The binder covers a patch of strands and loops on UreE, a urease accessory protein from Virgibacillus, where nonpolar side chains lie among positively charged ones.

Target sequence: MIIEKIVTNVKELEPSELEKRHKEKVYLESAHLMKRIQRVETDHGRELGIRLNEHRDLEAGDVLFMDDETMIIIDVLSDDLIIISPRSMHEMGTIAHQLGNRHLPAQFEADDMLVQYDYLVEELLQEIGIPFKRENRKVRQAFRHIGHSHD

Starting minibinder: SSKKLKKLLLEVIEALKKFVKEAIKNGKEPSVEEVAKKLEYLKDKVKDEVASFSDDDKKVFDEILDTLKEQLNLQDYLELFDEVIDFIEFLN

Folding the sequences together gives this model.
């Protein structure tokens, strides 16, 4: 089976539409969400080819296939994250500027900044004294990379 | 139909992979622009064979190589090429 287009996302579906269907999962590393061409396997052992003809990333909860009885859904494996919880706009600005200068991709949830674990980032946060924790968490989207560099 | 398409896609991507490997061996990884130019050169070399494809096979050929080109800046070149090669081999 070759998947050329995403049907929908579970966030767009009524709970009854989710509840009535058997769910088959494709578990992906978050870094693989940016891959528009890939060979994957479901938790039922079914091999699929993904070849998106759309200019977008995959996301957690994306429905690859859906009929009246079943659906195939992307589920994202947990990342080892640093969850940064700045206490003020000044602290958020300080850490976002410093990590941005290092070209580190980030995501934001409410007042928190999320980055992938890096011991140098952990050391920086300890030195500055900005509150943080290390946590395994499922993200909905890939962390954006600056792309392949020839530096 | 798919057999000829698969063969030609693999030929283009393997040649592109060889280009990158030789550049790295000579001490400098090529830029995204250089890899993209090489890909267009390789596509041009096979354009007459592609012209004989069905409309569906032409579409698949173009979509796979255009997607590969757009993804050059997102991951290591050789890793990308190997994953696309693995996908192409799965189609058959």
């Amino acid at each position: 089976m070759i998947i050329e287009k995403i049907v929908t996302n579970v966030k767009e579906l009524e709970p009854s539409e989710l509840e009535k269907r058997h769910k088959e999962k494709v578990y992906l590393e978050s870094a693989h969400l940016m891959k528009r061409i890939q060979r994957v396997e479901t938790d039922h052992g079914r091999e699929l080819g993904i070849r998106l003809n759309e200019h977008r990333d995959l996301e957690a909860g994306d429905v690859l296939f859906m009929d009246d009885e079943t659906m195939i859904i992307i589920d994202v494996l947990s990342d080892d994250l640093i969850i940064i919880s700045p206490r003020s706009m000044h602290e958020m600005g300080t850490i976002a500027h410093q990590l941005g200068n290092r070209h580190l991709p980030a995501q934001f949830e409410a007042d928190d900044m999320l980055v992938q674990y890096d011991y140098l980032v952990e050391e920086l946060l300890q030195e500055i004294g900005i509150p943080f924790k290390r946590e395994n968490r499922k993200v909905r989207q890939a962390f954006r990379h600056i792309g392949h560099s020839h530096d | 139909s798919s057999k000829k398409l698969k063969k030609l896609l693999l030929e283009v991507i393997e040649a592109l992979k060889k280009f990158v490997k030789e550049a790295i061996k000579n001490g400098k990884e090529p830029s995204v622009e250089e890899v993209a130019k090489k890909l267009e050169y390789l596509k041009d070399k096979v354009k007459d064979e592609v012209a004989s494809f069905s409309d569906d096979d032409k579409k698949v050929f173009d979509e796979i190589l255009d997607t590969l080109k757009e993804q050059l800046n997102l991951q290591d070149y050789l890793e990308l090429f190997d994953e696309v090669i693995d996908f192409i081999e799965f189609l058959n």

All structures and binding effects here are computed predictions, not experimental findings. Each mutant is made from the parent, the best design so far, and every swap is in the binder.

## Positions 63 and 87

Q: Would swapping glutamate 63 to tyrosine and phenylalanine 87 to tyrosine make predicted binding worse or better?

A: Far worse. In the parent, Glu63 forms a salt bridge with target Arg51, and Phe87 rests on target Ile2, Ile37, Gly49 and Arg51. The mutant cannot be placed reliably, and this pair alone cannot show which swap is responsible.

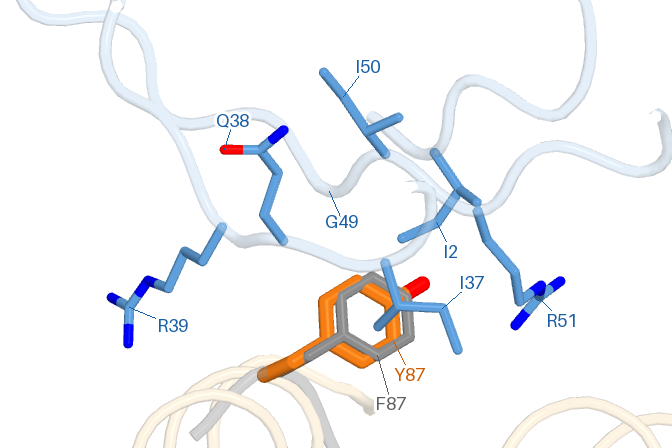
Phenylalanine 87 (gray) to tyrosine (orange), with target residues including Ile2, Ile37 and Arg51 in blue. In every panel, a dashed line is a polar contact in that particular model; a bond that most other predictions lack is treated as absent in the text.

## Positions 67 and 86

Q: Is the mutant with threonine 67 to isoleucine and aspartate 86 to asparagine predicted to bind worse than the parent?

A: No, better, and both swaps are kept. Ile67 lies against target Arg36 and Ile37 as threonine did, but offers more nonpolar surface. Asn86 trades a salt bridge with target Arg39 for hydrogen bonding and packing, while binder Gln71 settles against target Arg36. Either swap could supply the gain.

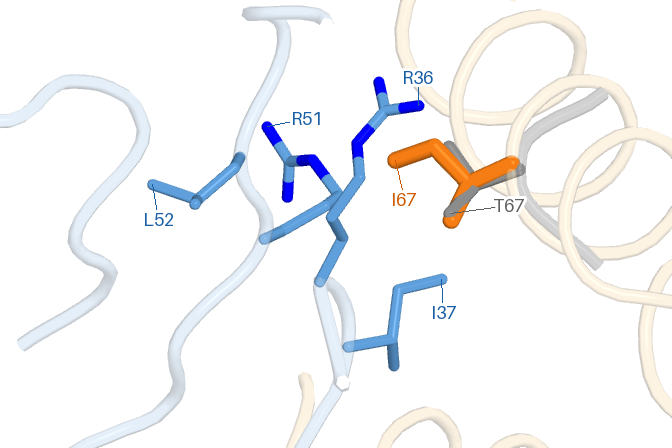
Threonine 67 to isoleucine, beside target Arg36 and Ile37.

## Position 63

Q: After swapping glutamate 63 to phenylalanine, how does modelled binding compare with the parent's?

A: It is far worse, with no dependable placement. Although Glu63 sits near the like-charged target Glu4, it pairs with target Arg51. Losing that salt bridge, or fitting in a bulky ring, probably outweighs any relief from repulsion.

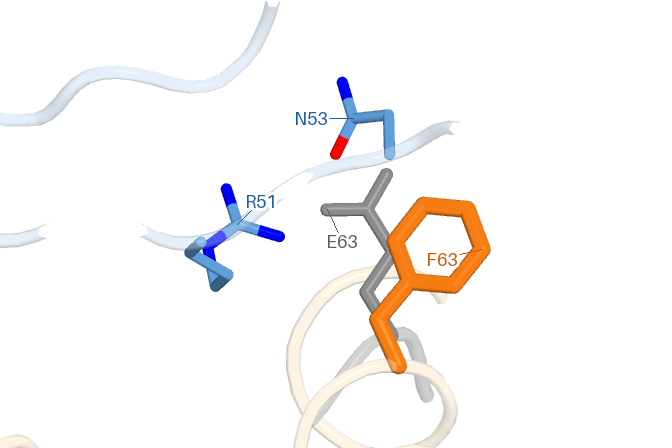
Glutamate 63 to phenylalanine, beside target Arg51 and Asn53.

## Position 87

Q: What happens to predicted affinity on swapping phenylalanine 87 to tyrosine?

A: It rises, and this mutant becomes the parent. The ring keeps its packing, while the added hydroxyl allows a hydrogen bond to target Arg51. This suggests that Tyr63 is the trouble in the first mutant.

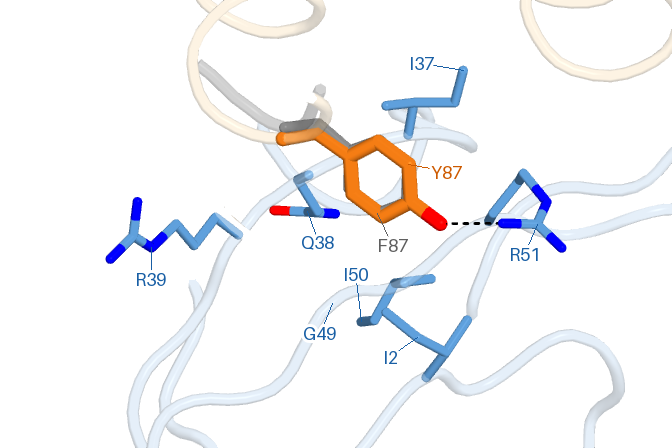
Phenylalanine 87 to tyrosine, among target Ile2, Ile37, Gly49 and Arg51.

## Position 71

Q: Would glutamine 71 to glutamate be expected to weaken or strengthen binding?

A: Weaken it. Gln71 hydrogen-bonds to the target backbone at Met34 and Arg36. Glutamate keeps only the Arg36 bond, plausibly because it lacks the amide's ability to donate a hydrogen. Binder Leu74 also loses touch with target Met34.

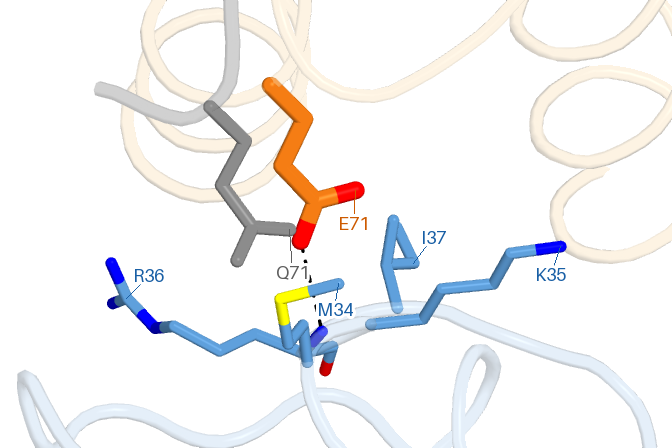
Glutamine 71 to glutamate, beside target Met34 and Arg36.

## Positions 71 and 87

Q: Is the mutant with glutamine 71 to glutamate and tyrosine 87 to phenylalanine a weaker predicted binder than the parent?

A: Yes, far weaker. Glu71 again misses the target's Met34 backbone, and Phe87 cannot hydrogen-bond to target Arg51. The drop exceeds that from Glu71 alone, supporting a role for the hydroxyl.

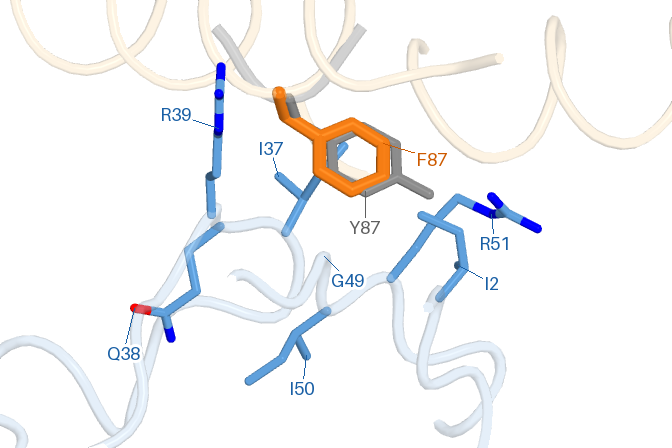
Tyrosine 87 to phenylalanine, among target Ile2, Ile37 and Arg51.

## Positions 71 and 75

Q: Following glutamine 71 to tyrosine and glutamine 75 to serine, how does computed binding compare?

A: It is much worse than the parent's, and the binder's position is uncertain. Gln75 only grazes target Lys35, so replacing Gln71, which grips the target backbone, is the likelier cause.

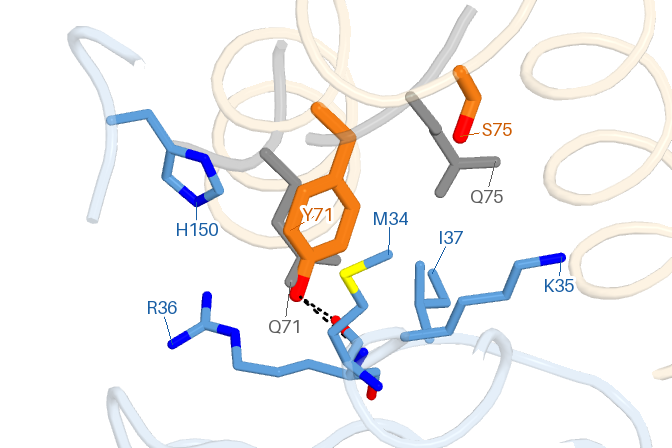
Glutamine 71 to tyrosine and glutamine 75 to serine, near target Met34, Lys35 and Arg36.

## Positions 16 and 74

Q: How does predicted affinity respond to leucine 16 to alanine and leucine 74 to tyrosine?

A: It holds about steady, and the parent stays. Position 16 makes no lasting target contact. Tyr74 retains target Arg144 but loses target Met34. Binder Ile64 leaves target Ile37, and Gln71 loses its bond to target Arg36. The contacts do not explain why these losses cost so little.

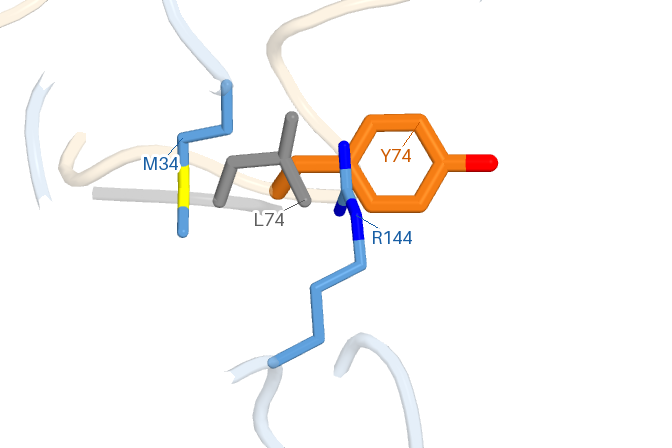
Leucine 74 to tyrosine, near target Met34 and Arg144.

## Positions 31 and 87

Q: Would serine 31 to asparagine with tyrosine 87 to tryptophan make modelled binding worse or better?

A: Far worse, and no convincing complex emerges. Ser31 has no steady target contact, so suspicion falls on tryptophan, which lacks the hydroxyl and may be too large for Tyr87's site.

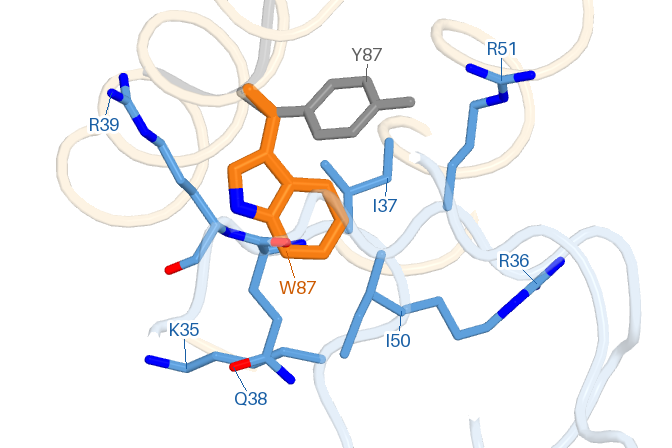
Tyrosine 87 to tryptophan, overlaid on the parent's pose near target Ile37, Arg39 and Arg51.

## Positions 29 and 71

Q: Is the mutant with glutamate 29 to asparagine and glutamine 71 to leucine expected to bind worse?

A: Yes, much worse. Position 29 stays out of the interface. Leucine's side chain cannot hydrogen-bond and merely brushes target Met34 and Arg36, which probably explains the drop. Binder Leu74 also slips off target Met34.

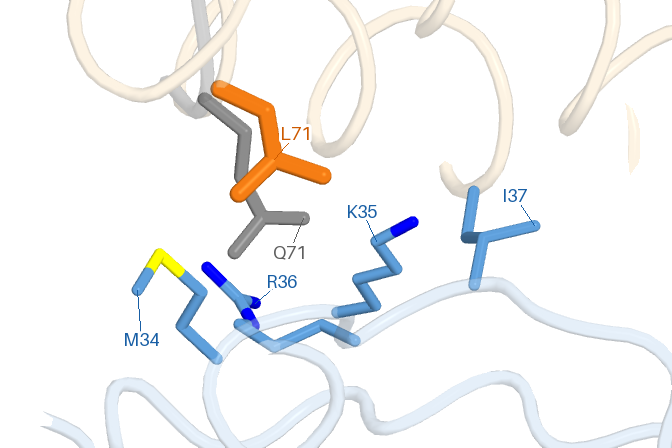
Glutamine 71 to leucine, beside target Met34 and Arg36.

## Positions 44 and 75

Q: After aspartate 44 to asparagine and glutamine 75 to isoleucine, how does predicted binding compare?

A: It is better, and both swaps carry forward. Where glutamine skimmed target Lys35, Ile75 nestles against both it and target Met34. Binder Glu79 gains a salt bridge to that lysine, and binder Glu83 meets target Gln38. Position 44 makes no steady contact, so isoleucine's nonpolar packing is the likelier source, though it is not tested alone.

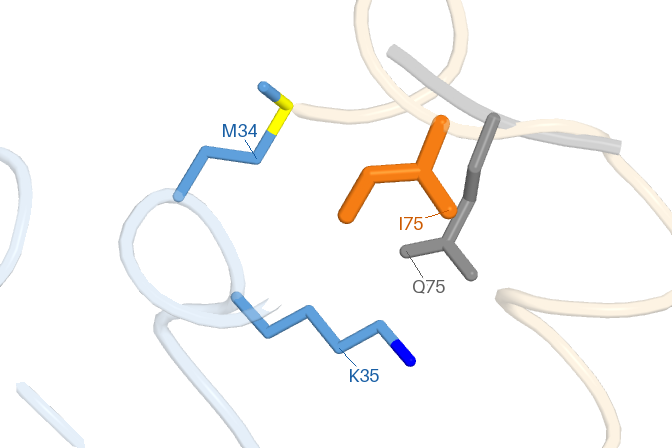
Glutamine 75 to isoleucine, beside target Met34 and Lys35.

## Position 83

Q: What does glutamate 83 to lysine do to predicted affinity?

A: It falls sharply, leaving no trustworthy pose. Glu83 forms a salt bridge with target Lys35 and a hydrogen bond to the backbone of target Arg39. A lysine here would probably be repelled by both positive side chains.

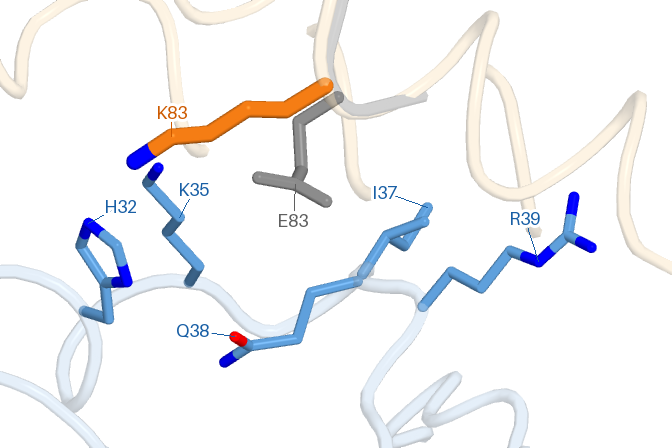
Glutamate 83 to lysine, overlaid on the parent's pose near target Lys35, Gln38 and Arg39.

## Positions 63 and 90

Q: Would glutamate 63 to methionine with phenylalanine 90 to leucine make computed binding worse or better?

A: Worse. Met63 touches target Arg51 and Asn53 but forms no salt bridge. Phe90 spans target Ile2, Arg39, Glu47, Leu48 and Gly49, whereas the smaller leucine reaches only Arg39. Either loss could matter.

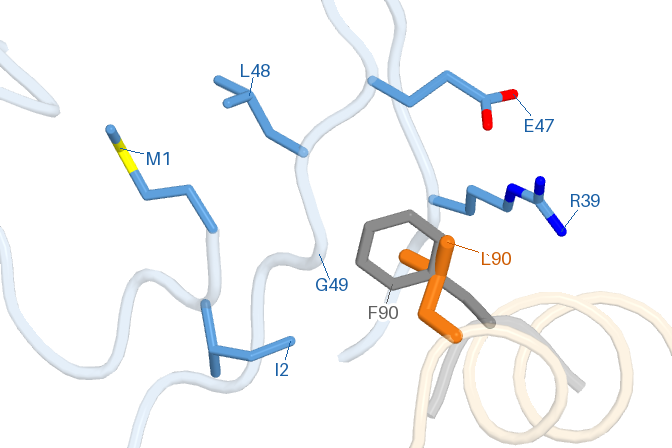
Phenylalanine 90 to leucine, near target Ile2, Arg39 and Glu47.

## Positions 63 and 71

Q: Is the mutant with glutamate 63 to serine and glutamine 71 to glutamate predicted to bind worse than the parent?

A: Yes, it is worse. Ser63 replaces the salt bridge with hydrogen bonds to target Arg51 and Asn53. Glu71 loses the bond to target Met34, and packing loosens at binder Leu74, Ile75 and Glu79. Glu71 is unfavorable alone in an earlier parent, so serine's effect is unclear.

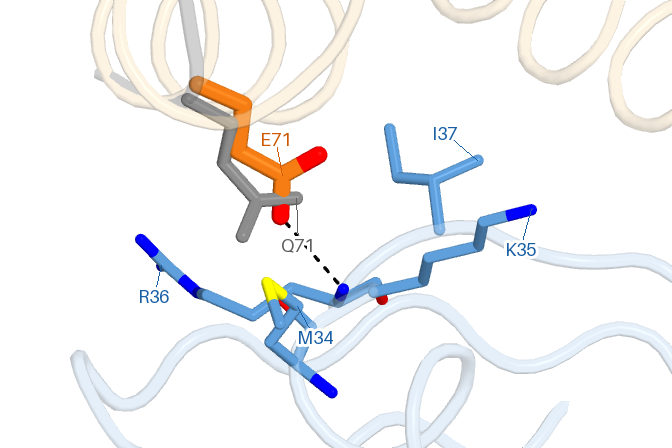
Glutamine 71 to glutamate, near target Met34, Lys35 and Arg36.

## Position 90

Q: Following phenylalanine 90 to lysine, how does modelled binding compare?

A: It is far worse than the parent's. Lys90 gains a salt bridge with target Glu47, but sits near the positive target Arg39 and gives up most of the ring's packing. The binder shifts, and its Glu83 and Asn86 lose contacts with that arginine. The new charge pair apparently cannot replace the ring.

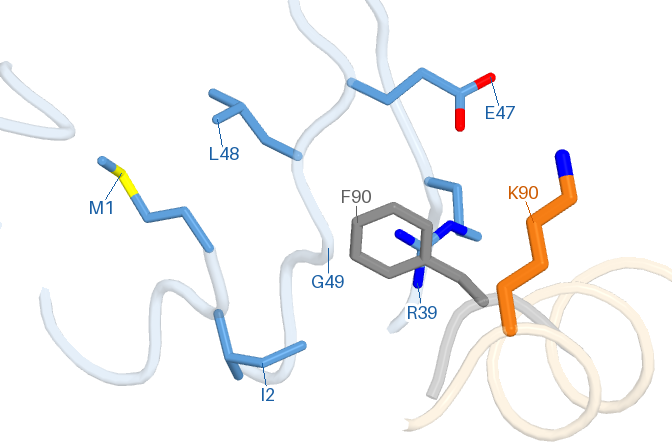
Phenylalanine 90 to lysine, near target Ile2, Arg39 and Glu47.

## Positions 71 and 90

Q: How does predicted affinity change with glutamine 71 to tryptophan and phenylalanine 90 to tyrosine?

A: It drops steeply, with no reliable bound arrangement. Tryptophan probably cannot reproduce Gln71's bonds to the target backbone, so this mutant says little about Tyr90 itself.

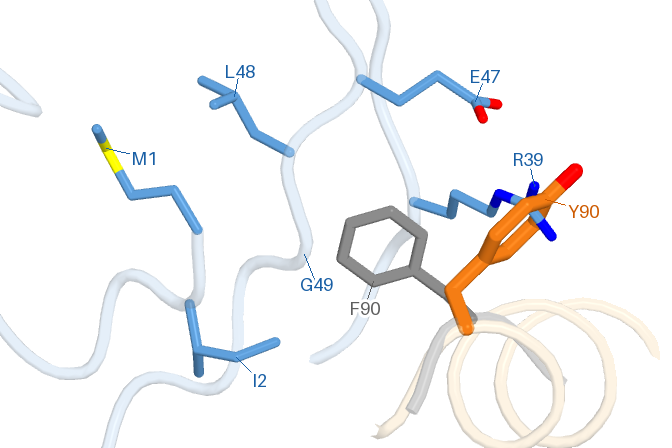
Phenylalanine 90 to tyrosine, overlaid on the parent's pose near target Ile2, Arg39 and Glu47.

## Position 79

Q: Would glutamate 79 to lysine make predicted binding worse or better?

A: Far worse. The salt bridge to target Lys35 disappears, and Lys79, presumably repelled, holds no steady contact. Binder Leu74 and Ile75 lose their packing too. A new salt bridge from binder Lys59 to target Glu4 does not compensate.

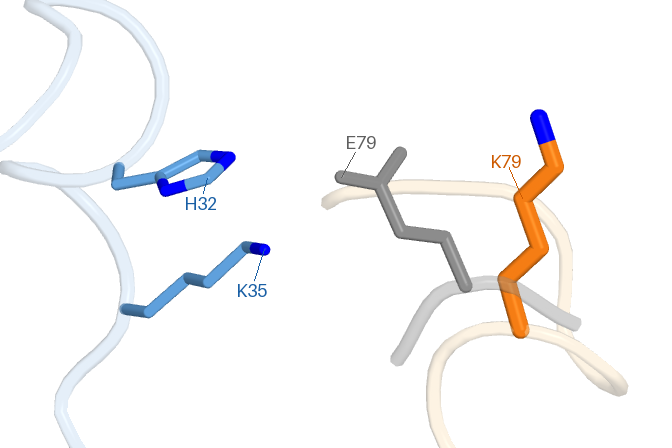
Glutamate 79 to lysine, near target His32 and Lys35.

## What the target favors

The best design is predicted to bind far better than the start. It carries aspartate 44 to asparagine, threonine 67 to isoleucine, glutamine 75 to isoleucine, aspartate 86 to asparagine and phenylalanine 87 to tyrosine.

Final sequence: SSKKLKKLLLEVIEALKKFVKEAIKNGKEPSVEEVAKKLEYLKNKVKDEVASFSDDDKKVFDEILDILKEQLNLIDYLELFDEVINYIEFLN

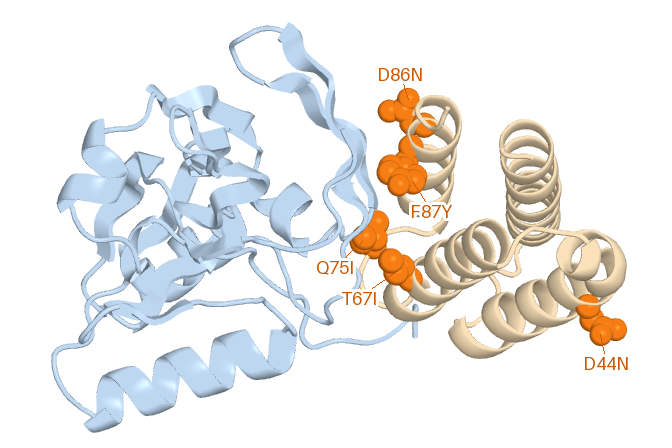
The final complex, with the target pale blue, the binder pale orange and side chains changed from the start as orange spheres.

The predictions favor aromatic rings over the target's strands: binder Tyr87, which both packs and hydrogen-bonds to target Arg51, and Phe90, which spreads from target Ile2 to Glu47. They favor binder glutamates facing positive charges, with Glu63 at target Arg51 and Glu79 and Glu83 at target Lys35, and the amide of binder Gln71 against the target backbone. Binder Ile67, Ile75 and Asn86 also appear suitable, though each arrives with another swap.

They argue against lysine at binder positions 79, 83 or 90, a ring at 63, replacing Gln71, and probably tryptophan at 87.